Reviewing a minibinder against methylenetetrahydrofolate reductase

The target is methylenetetrahydrofolate reductase.

Target sequence: MSQEVLASLLKSARYEILPTAGVVDRVHEYVVPGRVITVTASTGLTLEATLSTAEQLQALGFTAVPHIAARMVQGRTELEEIVDRLTQAGIDRIFVPAGDATPPAGGYAGALDLIIDLASMAAPIQHLGVGAYPETHPLIPDDVTVQAMWDKRDYATHLVSNLCFDPGTIATWLARVRARGIDLPLILGIAGKVELAKLARVATKIGVGESTRFLRKNTVTFTKMAKPGGYNPRKFLDKLAPVLDNPSMGVAGLHIYTFNQIKDTEIWGRRQLAALGHNDEVPSTS

Starting minibinder: PLTLRDYFERFLDNYPFSDKLRRELEELFEAFAEAYGFSPDWTEEEDDRHPDDDDDDDDDPFDDFIILLYLIEQFFSFFNPFDRDRR

In silico complex, binder last:
Amino acid sequence: MSQEVLASLLKSARYEILPTAGVVDRVHEYVVPGRVITVTASTGLTLEATLSTAEQLQALGFTAVPHIAARMVQGRTELEEIVDRLTQAGIDRIFVPAGDATPPAGGYAGALDLIIDLASMAAPIQHLGVGAYPETHPLIPDDVTVQAMWDKRDYATHLVSNLCFDPGTIATWLARVRARGIDLPLILGIAGKVELAKLARVATKIGVGESTRFLRKNTVTFTKMAKPGGYNPRKFLDKLAPVLDNPSMGVAGLHIYTFNQIKDTEIWGRRQLAALGHNDEVPSTS
Amino acid sequence: PLTLRDYFERFLDNYPFSDKLRRELEELFEAFAEAYGFSPDWTEEEDDRHPDDDDDDDDDPFDDFIILLYLIEQFFSFFNPFDRDRR
Repeated sequence: MSQEVLASLLKSARYEILPTAGVVDRVHEYVVPGRVITVTASTGLTLEATLSTAEQLQALGFTAVPHIAARMVQGRTELEEIVDRLTQAGIDRIFVPAGDATPPAGGYAGALDLIIDLASMAAPIQHLGVGAYPETHPLIPDDVTVQAMWDKRDYATHLVSNLCFDPGTIATWLARVRARGIDLPLILGIAGKVELAKLARVATKIGVGESTRFLRKNTVTFTKMAKPGGYNPRKFLDKLAPVLDNPSMGVAGLHIYTFNQIKDTEIWGRRQLAALGHNDEVPSTS
Repeated sequence: PLTLRDYFERFLDNYPFSDKLRRELEELFEAFAEAYGFSPDWTEEEDDRHPDDDDDDDDDPFDDFIILLYLIEQFFSFFNPFDRDRR
């Protein structure tokens, strides 16, 4: 992989965080000013937590990107209020997943209906991301997922992929996406420098249960991050070189899933940049 | 403020877990609370590992459990034939 491509991707990388108490202070303490920080949504959290965290980050000089999970939005009136709130905070970047809220809070069952409404109200959103899924779902045909991505292409500015730990799967999938005619720039999802071994030790104390088997059988992510010493994404990035160095693949950036291990991910990124000869550099605004 | 139990119950109520899996997740929740030495009914303001200690940035039991739930949620979607992010 070109050293300049890797350095550029690491400098411009965006971090995803969960909106827990104290997370804003940790971002402010460790992350270089101006970095793009995305604030995820989850059914165990509230939309207010996402919006408030994004507002605080924006006020501190970061570029905040709240995840507006469509199924958490009560309807067009609340969507208009959210847009006004983001506008007042100077936030012009969002990611729009469907989310998993069951039942949905209102009439938005998926991202498409919400982003159509955003366009109809001429919302001043300059960057609008939608999801992309390198791994085939066992119960949803891949063509259905590609069609759903195609249907959003005229409303979105970019794709954001969910985690995949197989470089070959990413390469094959992305070639298929481009052959289908979806030309949106991809912000490629990768795991940061993350260690979940403490959580795994707690889970094993209750013995071998269905919840432990569920996690191990169904996720490479938990297996890789829960091992002693944690996960180090450098070898994975090196194996992605055929994708990252190829302009026809359209990878425009990295989306780093931090799992709120923000300090370790930032230190790791700075060490990679130092090893590439970029010891004194900060994110460029020019 | 939401308690750790409140976050956990919102997660459980959102998914059609089998009775067996739901019970095992409840056991995991109780084991997690015991391992961190706190009541599941505490808020972050009542956590005796309060983050006013600047050296303890990544060892917050609320963060760790919310992260665990988030990981389970992200991977449960592989069993949902109606996953709206893919449709």

Nothing here was measured experimentally; all structures and effects on binding are computational predictions.

The first step, D58E, is predicted to be neutral, so the starting design remains the reference, the best design so far. Binder loop residue Asp58 lies near the like charge of target Asp264, while the longer glutamate only grazes target Lys198. Leaving that acidic neighbour brings no evident benefit.

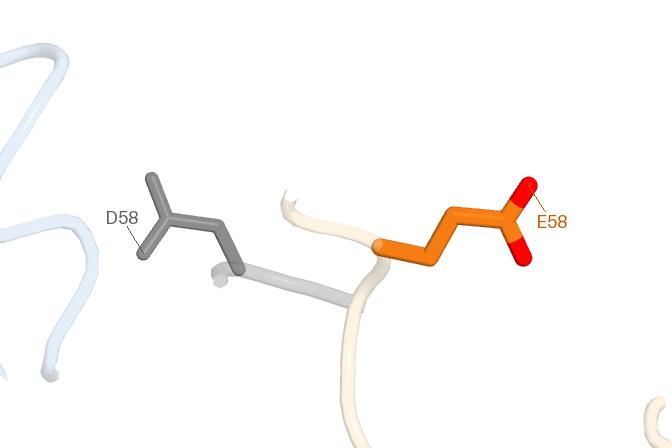
D58E, with the old binder overlaid on the new pose; close-ups show old side chains in gray, new ones in orange and target residues in blue, though none is near enough to appear here. Throughout, dashed lines are the polar contacts of just the one model drawn; only those that persist from model to model count as bonds in the text.

D58P/D63E/E73Q/P81K ranks level with the reference and is not kept. In binder helix 3, Glu63 retains the aspartate's hydrogen bond to target Thr20 and salt bridge to Arg26, and also bonds to target Asn260. Binder Gln73 trades hydrogen bonds with target Ser42 and Thr43 for one with Asp100. In the binder's loops, Pro58 has no lasting contact and Lys81 gives up the proline's packing against target Leu139. The pose shifts, and gains and losses may cancel.

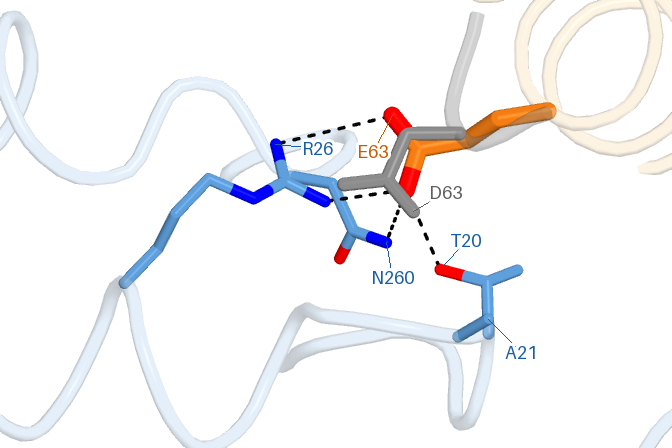
D63E beside target Thr20, Ala21, Arg26 and Asn260.

D59H/D63E/Y70H/F82N is superior by the score and becomes the reference. Binder Glu63 again reaches target Asn260, presumably through its extra methylene. In the same helix, His70 keeps a ring against target Leu18 and Phe259, but hydrogen-bonds to Ser42 where the tyrosine bonded to Glu16. Binder His59 loses the aspartate's salt bridge to target Lys198, and position 82 has no regular partner before or after. The helix 3 mutations are plausible sources of the gain, but neither is isolated.

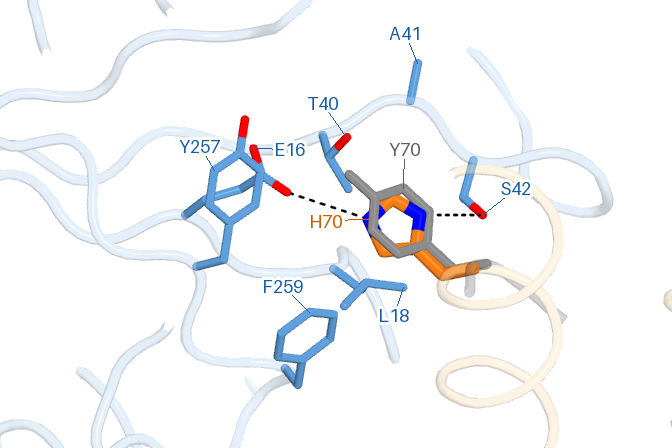
Y70H among target Glu16, Leu18, Thr40, Ala41, Ser42, Tyr257 and Phe259.

With E44W/E73D/F78M/R86I the ranking is essentially unchanged, and the reference stands. Binder Asp73, shorter than glutamate, loses the hydrogen bonds to target Ser42 and Thr43. Binder Ile86 touches target Ile140 and Val144, in place of the arginine's broad contact with Tyr133, Glu135, His137, Ile140 and Thr145. Binder Met78 stays against target Pro138, and Trp44 exchanges a backbone bond at target Ala21 for packing against target Gly44. The pose moves, bringing binder Leu28 onto target Val202 and Ala203, which may offset the losses.

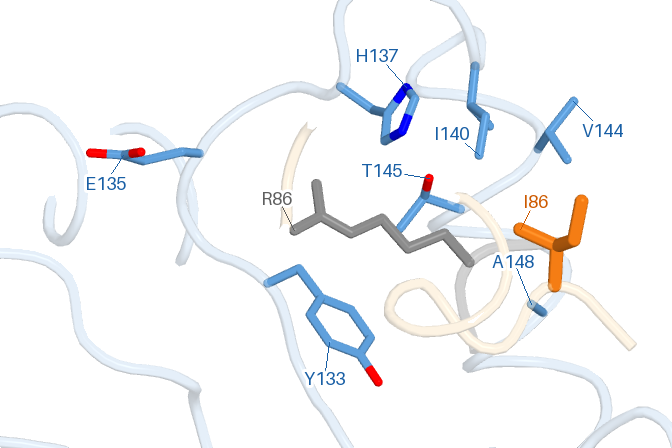
R86I with target Tyr133, Glu135, His137, Ile140, Val144, Thr145 and Ala148.

L71I/F76A gives a predicted gain and is carried forward. Both mutations lie in binder helix 3. Ile71 rests against target Phe222 and Phe259 just as leucine does, and neither the reference's Phe76 nor its replacement holds a target contact. The branched isoleucine may fit the aromatic patch better, or shedding an unused ring may help, but the contacts do not explain the result.

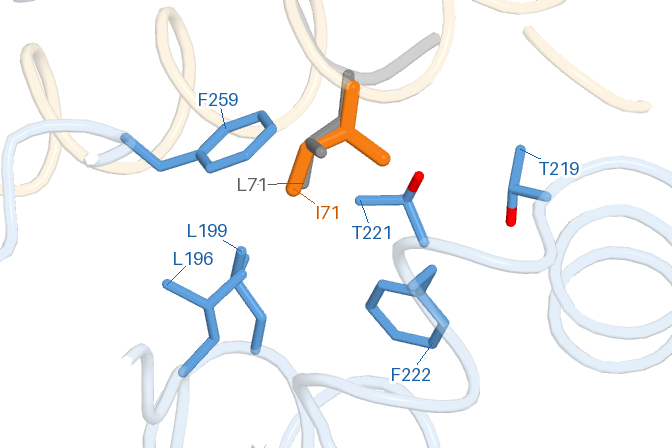
L71I near target Leu196, Leu199, Thr219, Thr221, Phe222 and Phe259.

The step to L25Q/F78Y ranks far worse and is discarded. In binder helix 2, Leu25 lies against target Phe214, whereas the polar glutamine finds no partner. Binder Tyr78 gains a hydrogen bond to target Glu135 but loses the phenylalanine's packing with His137 and Pro138. Both mutations add polarity at the expense of packing, and either could account for the drop.

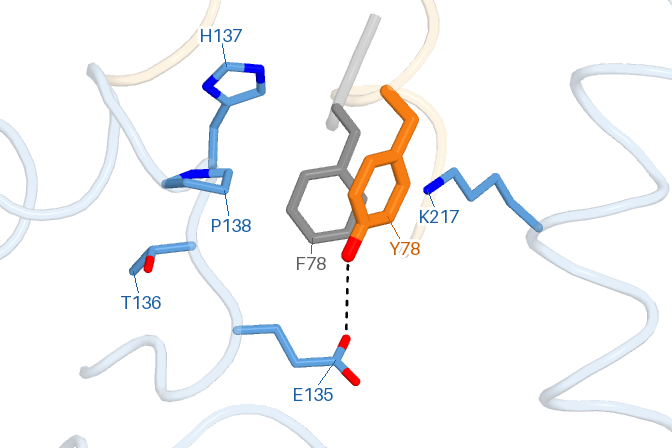
F78Y beside target Glu135, Thr136, His137, Pro138 and Lys217.

F32L/R86H is predicted to be deleterious, leaving the reference in place. In binder helix 2, the smaller Leu32 loses the phenylalanine's contact with target Leu199. In the binder's tail, His86 preserves the arginine's packing partners but not its hydrogen bond to the backbone of target Glu135. Reduced reach may matter at either site.

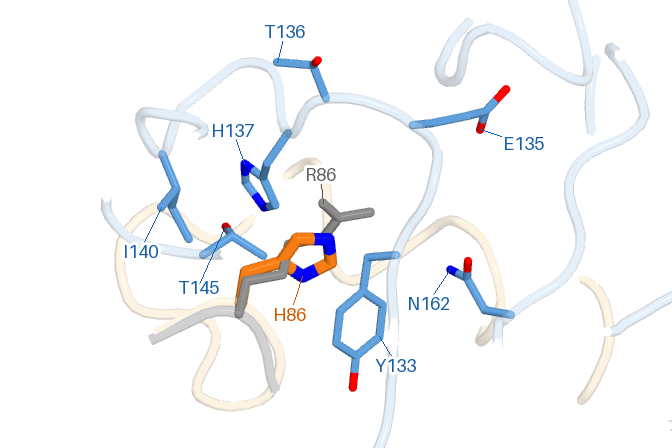
R86H with target Tyr133, Glu135, Thr136, His137, Ile140, Thr145 and Asn162.

E73A/D85L is inferior by the score and is dropped. Binder Ala73 cannot make the glutamate's hydrogen bonds to target Thr43. In the tail, binder Asp85 bonds to target Tyr133 and the backbone of Ala98, while leucine settles against Ile140 and Val144 instead. Removing these acids from the vicinity of target Asp100 apparently does not repay the lost bonds.

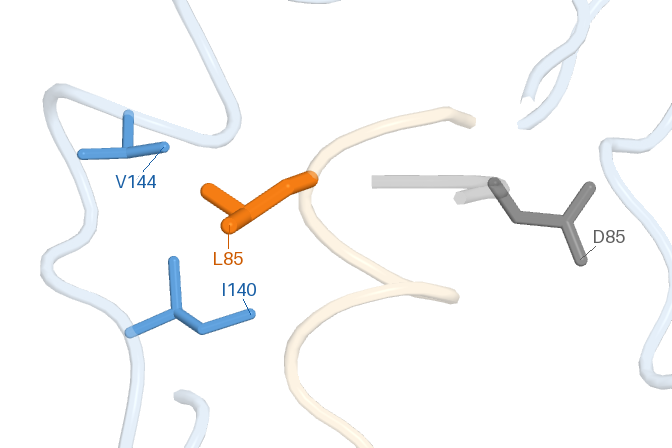
D85L by target Ile140 and Val144, with the old binder overlaid on the new pose.

D85Y on its own ranks worse and is not adopted. Binder Tyr85 loses the bonds to target Ala98 and Tyr133 and finds no lasting substitute. Nearby, the backbones of binder Asn80 and Arg86 lose their bonds to target His137 and Thr145, respectively. This suggests that the small aspartate helps seat the tail as a whole.

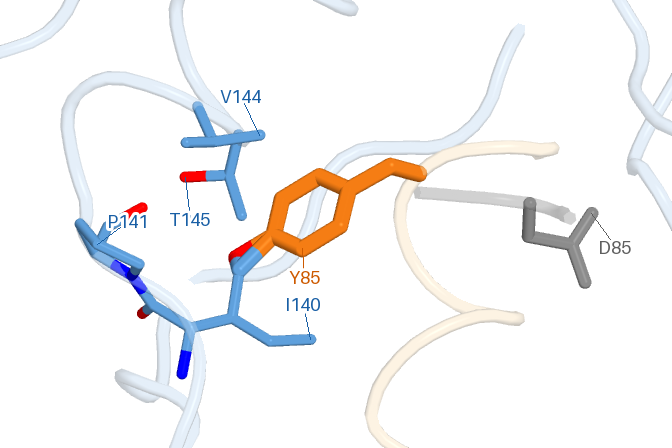
D85Y near target Ile140, Pro141, Val144 and Thr145, with the old binder overlaid on the new pose.

For P81N the result is a predicted loss, so proline stays. Either residue in this binder loop touches target Leu139, although with asparagine binder Arg84 loses contact with target Arg71. Proline's rigid backbone may help shape the tail, but the direct contacts offer no clear explanation.

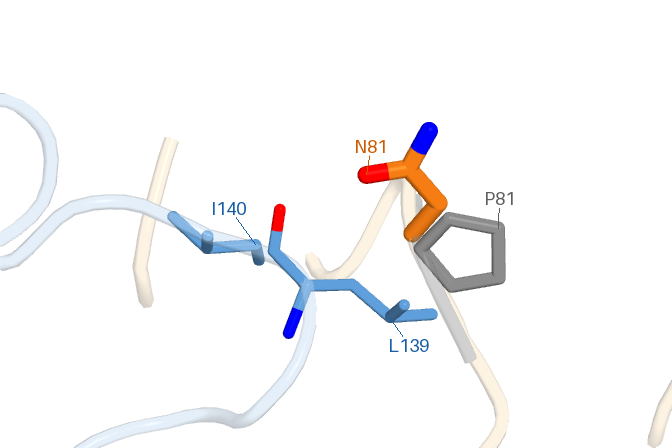
P81N beside target Leu139 and Ile140.

L28K/E44A ranks below the reference and is set aside. In binder helix 2, Leu28 touches target Ser211, whereas lysine lies against Ile206, a hydrophobic neighbour that may suit a charge poorly. Binder Ala44 loses the loop glutamate's hydrogen bond to the backbone of target Ala21. The step does not separate these effects.

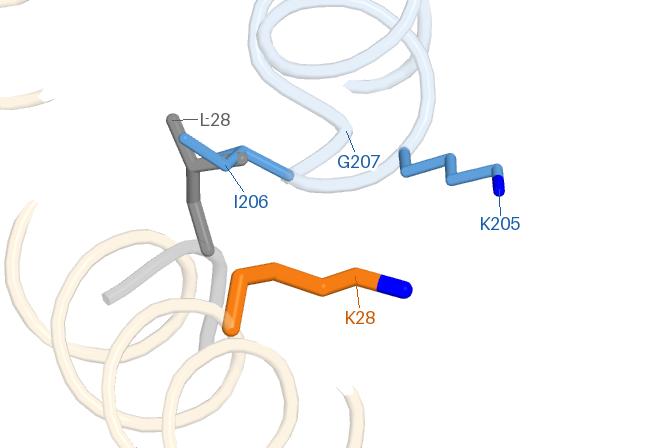
L28K by target Lys205, Ile206 and Gly207, with the old binder overlaid on the new pose.

Y36W is predicted to be beneficial and joins the reference. In binder helix 2, the tyrosine contacts target Lys198 and Val202, and the tryptophan only Lys198. The broader indole may cover the lysine's aliphatic stem better. A backbone hydrogen bond also returns between binder Asn14 and target Thr102, so the benefit need not be local.

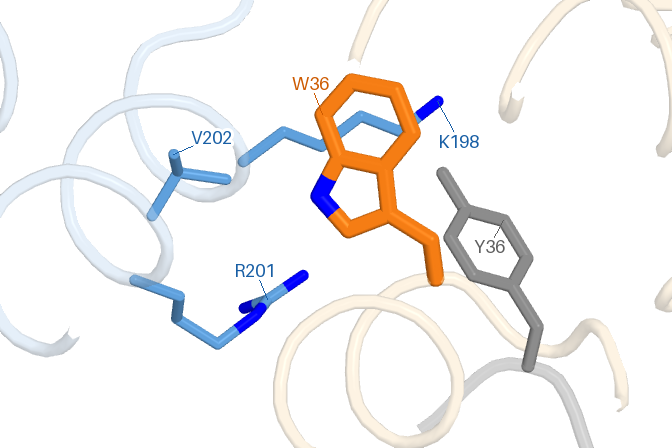
Y36W with target Lys198, Arg201 and Val202, the old binder overlaid on the new pose.

By the score, F75L is inferior, and phenylalanine is retained. From binder helix 3, Phe75 packs against target Leu215, Asn218 and Phe222; leucine swaps Leu215 for Phe214. The binder's tail also loses hydrogen bonds to target Glu135 and His137. The larger aromatic side chain probably fills this mostly nonpolar site better.

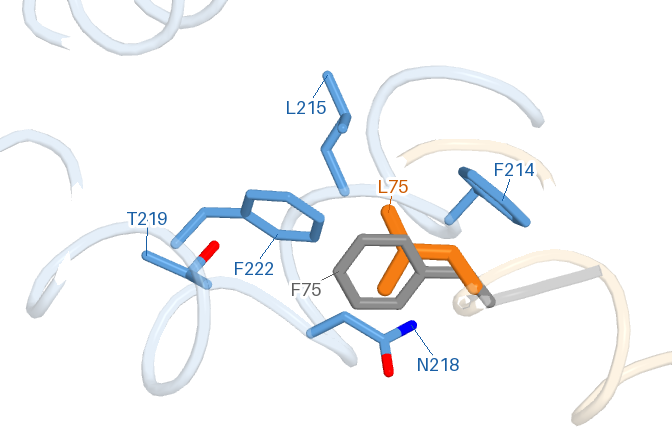
F75L among target Phe214, Leu215, Asn218, Thr219 and Phe222.

I66F ranks better and gives the new reference. In binder helix 3, Phe66 meets the same target residues as isoleucine, namely Thr20, Gly44 and Leu45. Glycine leaves its backbone accessible, and a flat ring may cover that surface more fully. Farther along the helix, binder Phe78 adds contact with target Glu135.

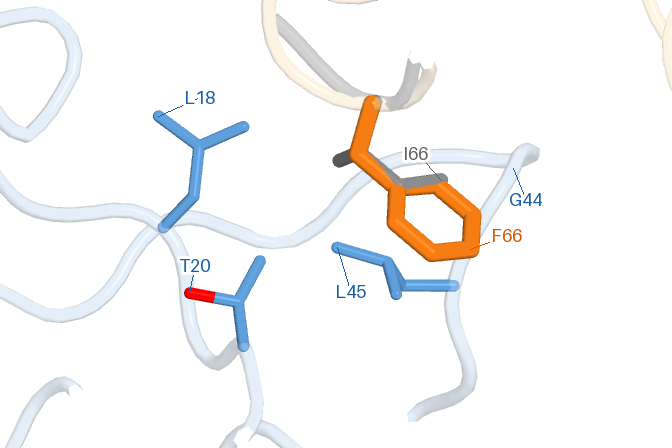
I66F beside target Leu18, Thr20, Gly44 and Leu45.

Y15R produces a large predicted loss and is rejected. Binder loop residue Tyr15 packs against target Asp100 and hydrogen-bonds to it. Arginine forms a salt bridge there and a hydrogen bond to target Thr43, which looks attractive. However, binder Asn14 loses its bond to the backbone of target Thr102, and binder Ala31 and Gln74 leave target Lys205 and Leu163. The flexible, charged side chain may position the binder less well than the ring does.

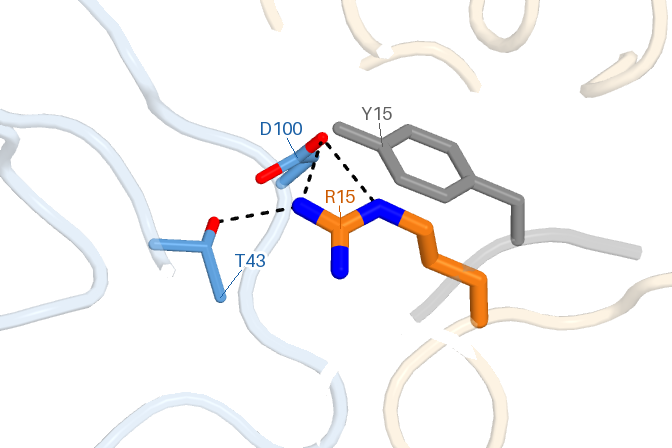
Y15R with target Thr43 and Asp100.

K20E is predicted to be neutral and is not carried forward. In binder helix 2, Lys20 only brushes target Glu210, while glutamate forms a salt bridge with target Arg213, as binder Glu24 now does too. The cost of taking these charges out of water may cancel their attraction.

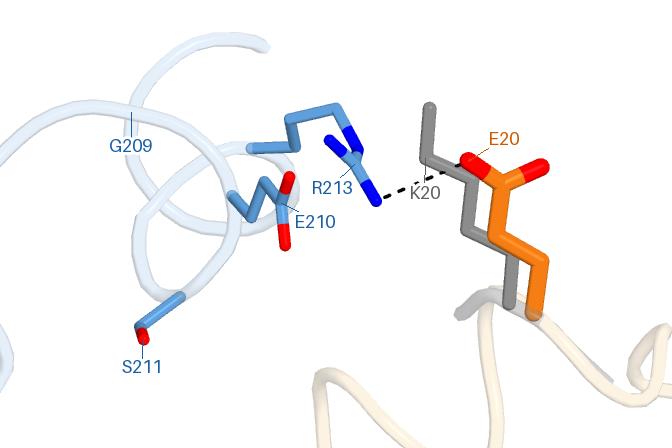
K20E near target Gly209, Glu210, Ser211 and Arg213.

Y15N/F32R/D83Y/R86Y is far inferior by the score, and the reference holds. Binder Asn15 leaves target Asp100 for Thr43, and binder Arg32 loses the phenylalanine's packing against target Lys198, a charge likely to repel it. In the binder's tail, Tyr83 replaces a like-charge approach to target Asp100 with packing, but Tyr86 loses target His137 and Thr145. The pose shifts and binder Asn14 no longer bonds to target Thr102, so no single mutation can be blamed.

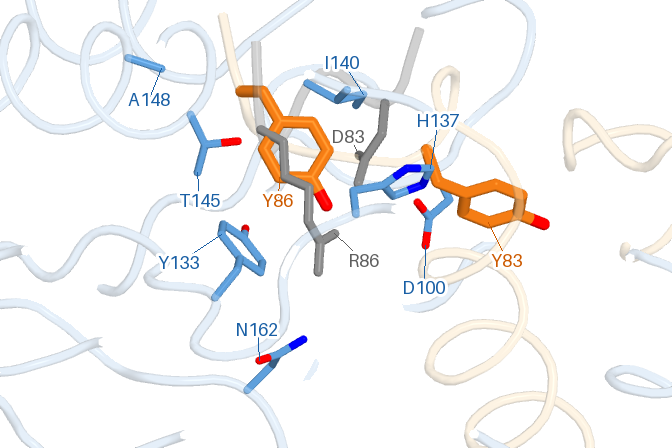
R86Y and D83Y with target Asp100, Tyr133, His137, Ile140, Thr145, Ala148 and Asn162.

The best design overall is the reference established by I66F, carrying Y36W/D59H/D63E/I66F/Y70H/L71I/F76A/F82N. It ranks far better than the start, and its interface is predicted with confidence.

Final sequence: PLTLRDYFERFLDNYPFSDKLRRELEELFEAFAEAWGFSPDWTEEEDDRHPDDDDDDDHDPFEDFFILLHIIEQFASFFNPNDRDRR

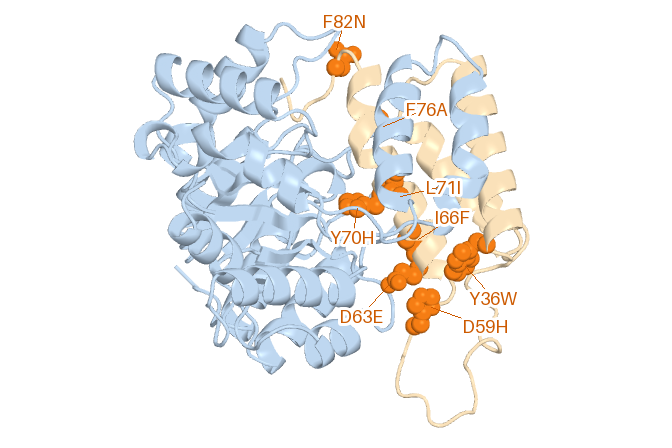
The final complex, with the target in pale blue, the binder in pale orange and side chains that differ from the start as orange spheres.

The predictions favor an interface built around binder helix 3, with Phe66 over target Thr20, Gly44 and Leu45, binder Ile67 and Ile71 against target Phe259, binder Phe75 against target Phe222, and binder Phe78 against target His137 and Pro138. Single mutations support an aromatic ring over the aliphatic alternative at 66 and 75. Polar residues complete this face: binder Glu63 engages target Thr20, Arg26 and Asn260, and binder His70 bonds to target Glu16 in the final model, though their benefit is seen only in combination. Binder Glu73 bonds to target Ser42 and Thr43, but appears replaceable in some backgrounds.

On either side of that helix, the predictions favor binder Tyr15 at target Asp100, and a nonpolar helix 2 face of Leu25, Leu28 and Phe32, with the large ring of Trp36 against target Lys198. In the binder's tail they favor a rigid Pro81 and a small hydrogen-bonding Asp85, with less certain support for the long Arg86. They argue against arginine at 15, bulk at 85 and, on the evidence of combined mutations, polar replacements for packed hydrophobic residues. A new salt bridge alone is a poor reason to mutate, since neither the one at 15 nor the one at 20 improves predicted binding.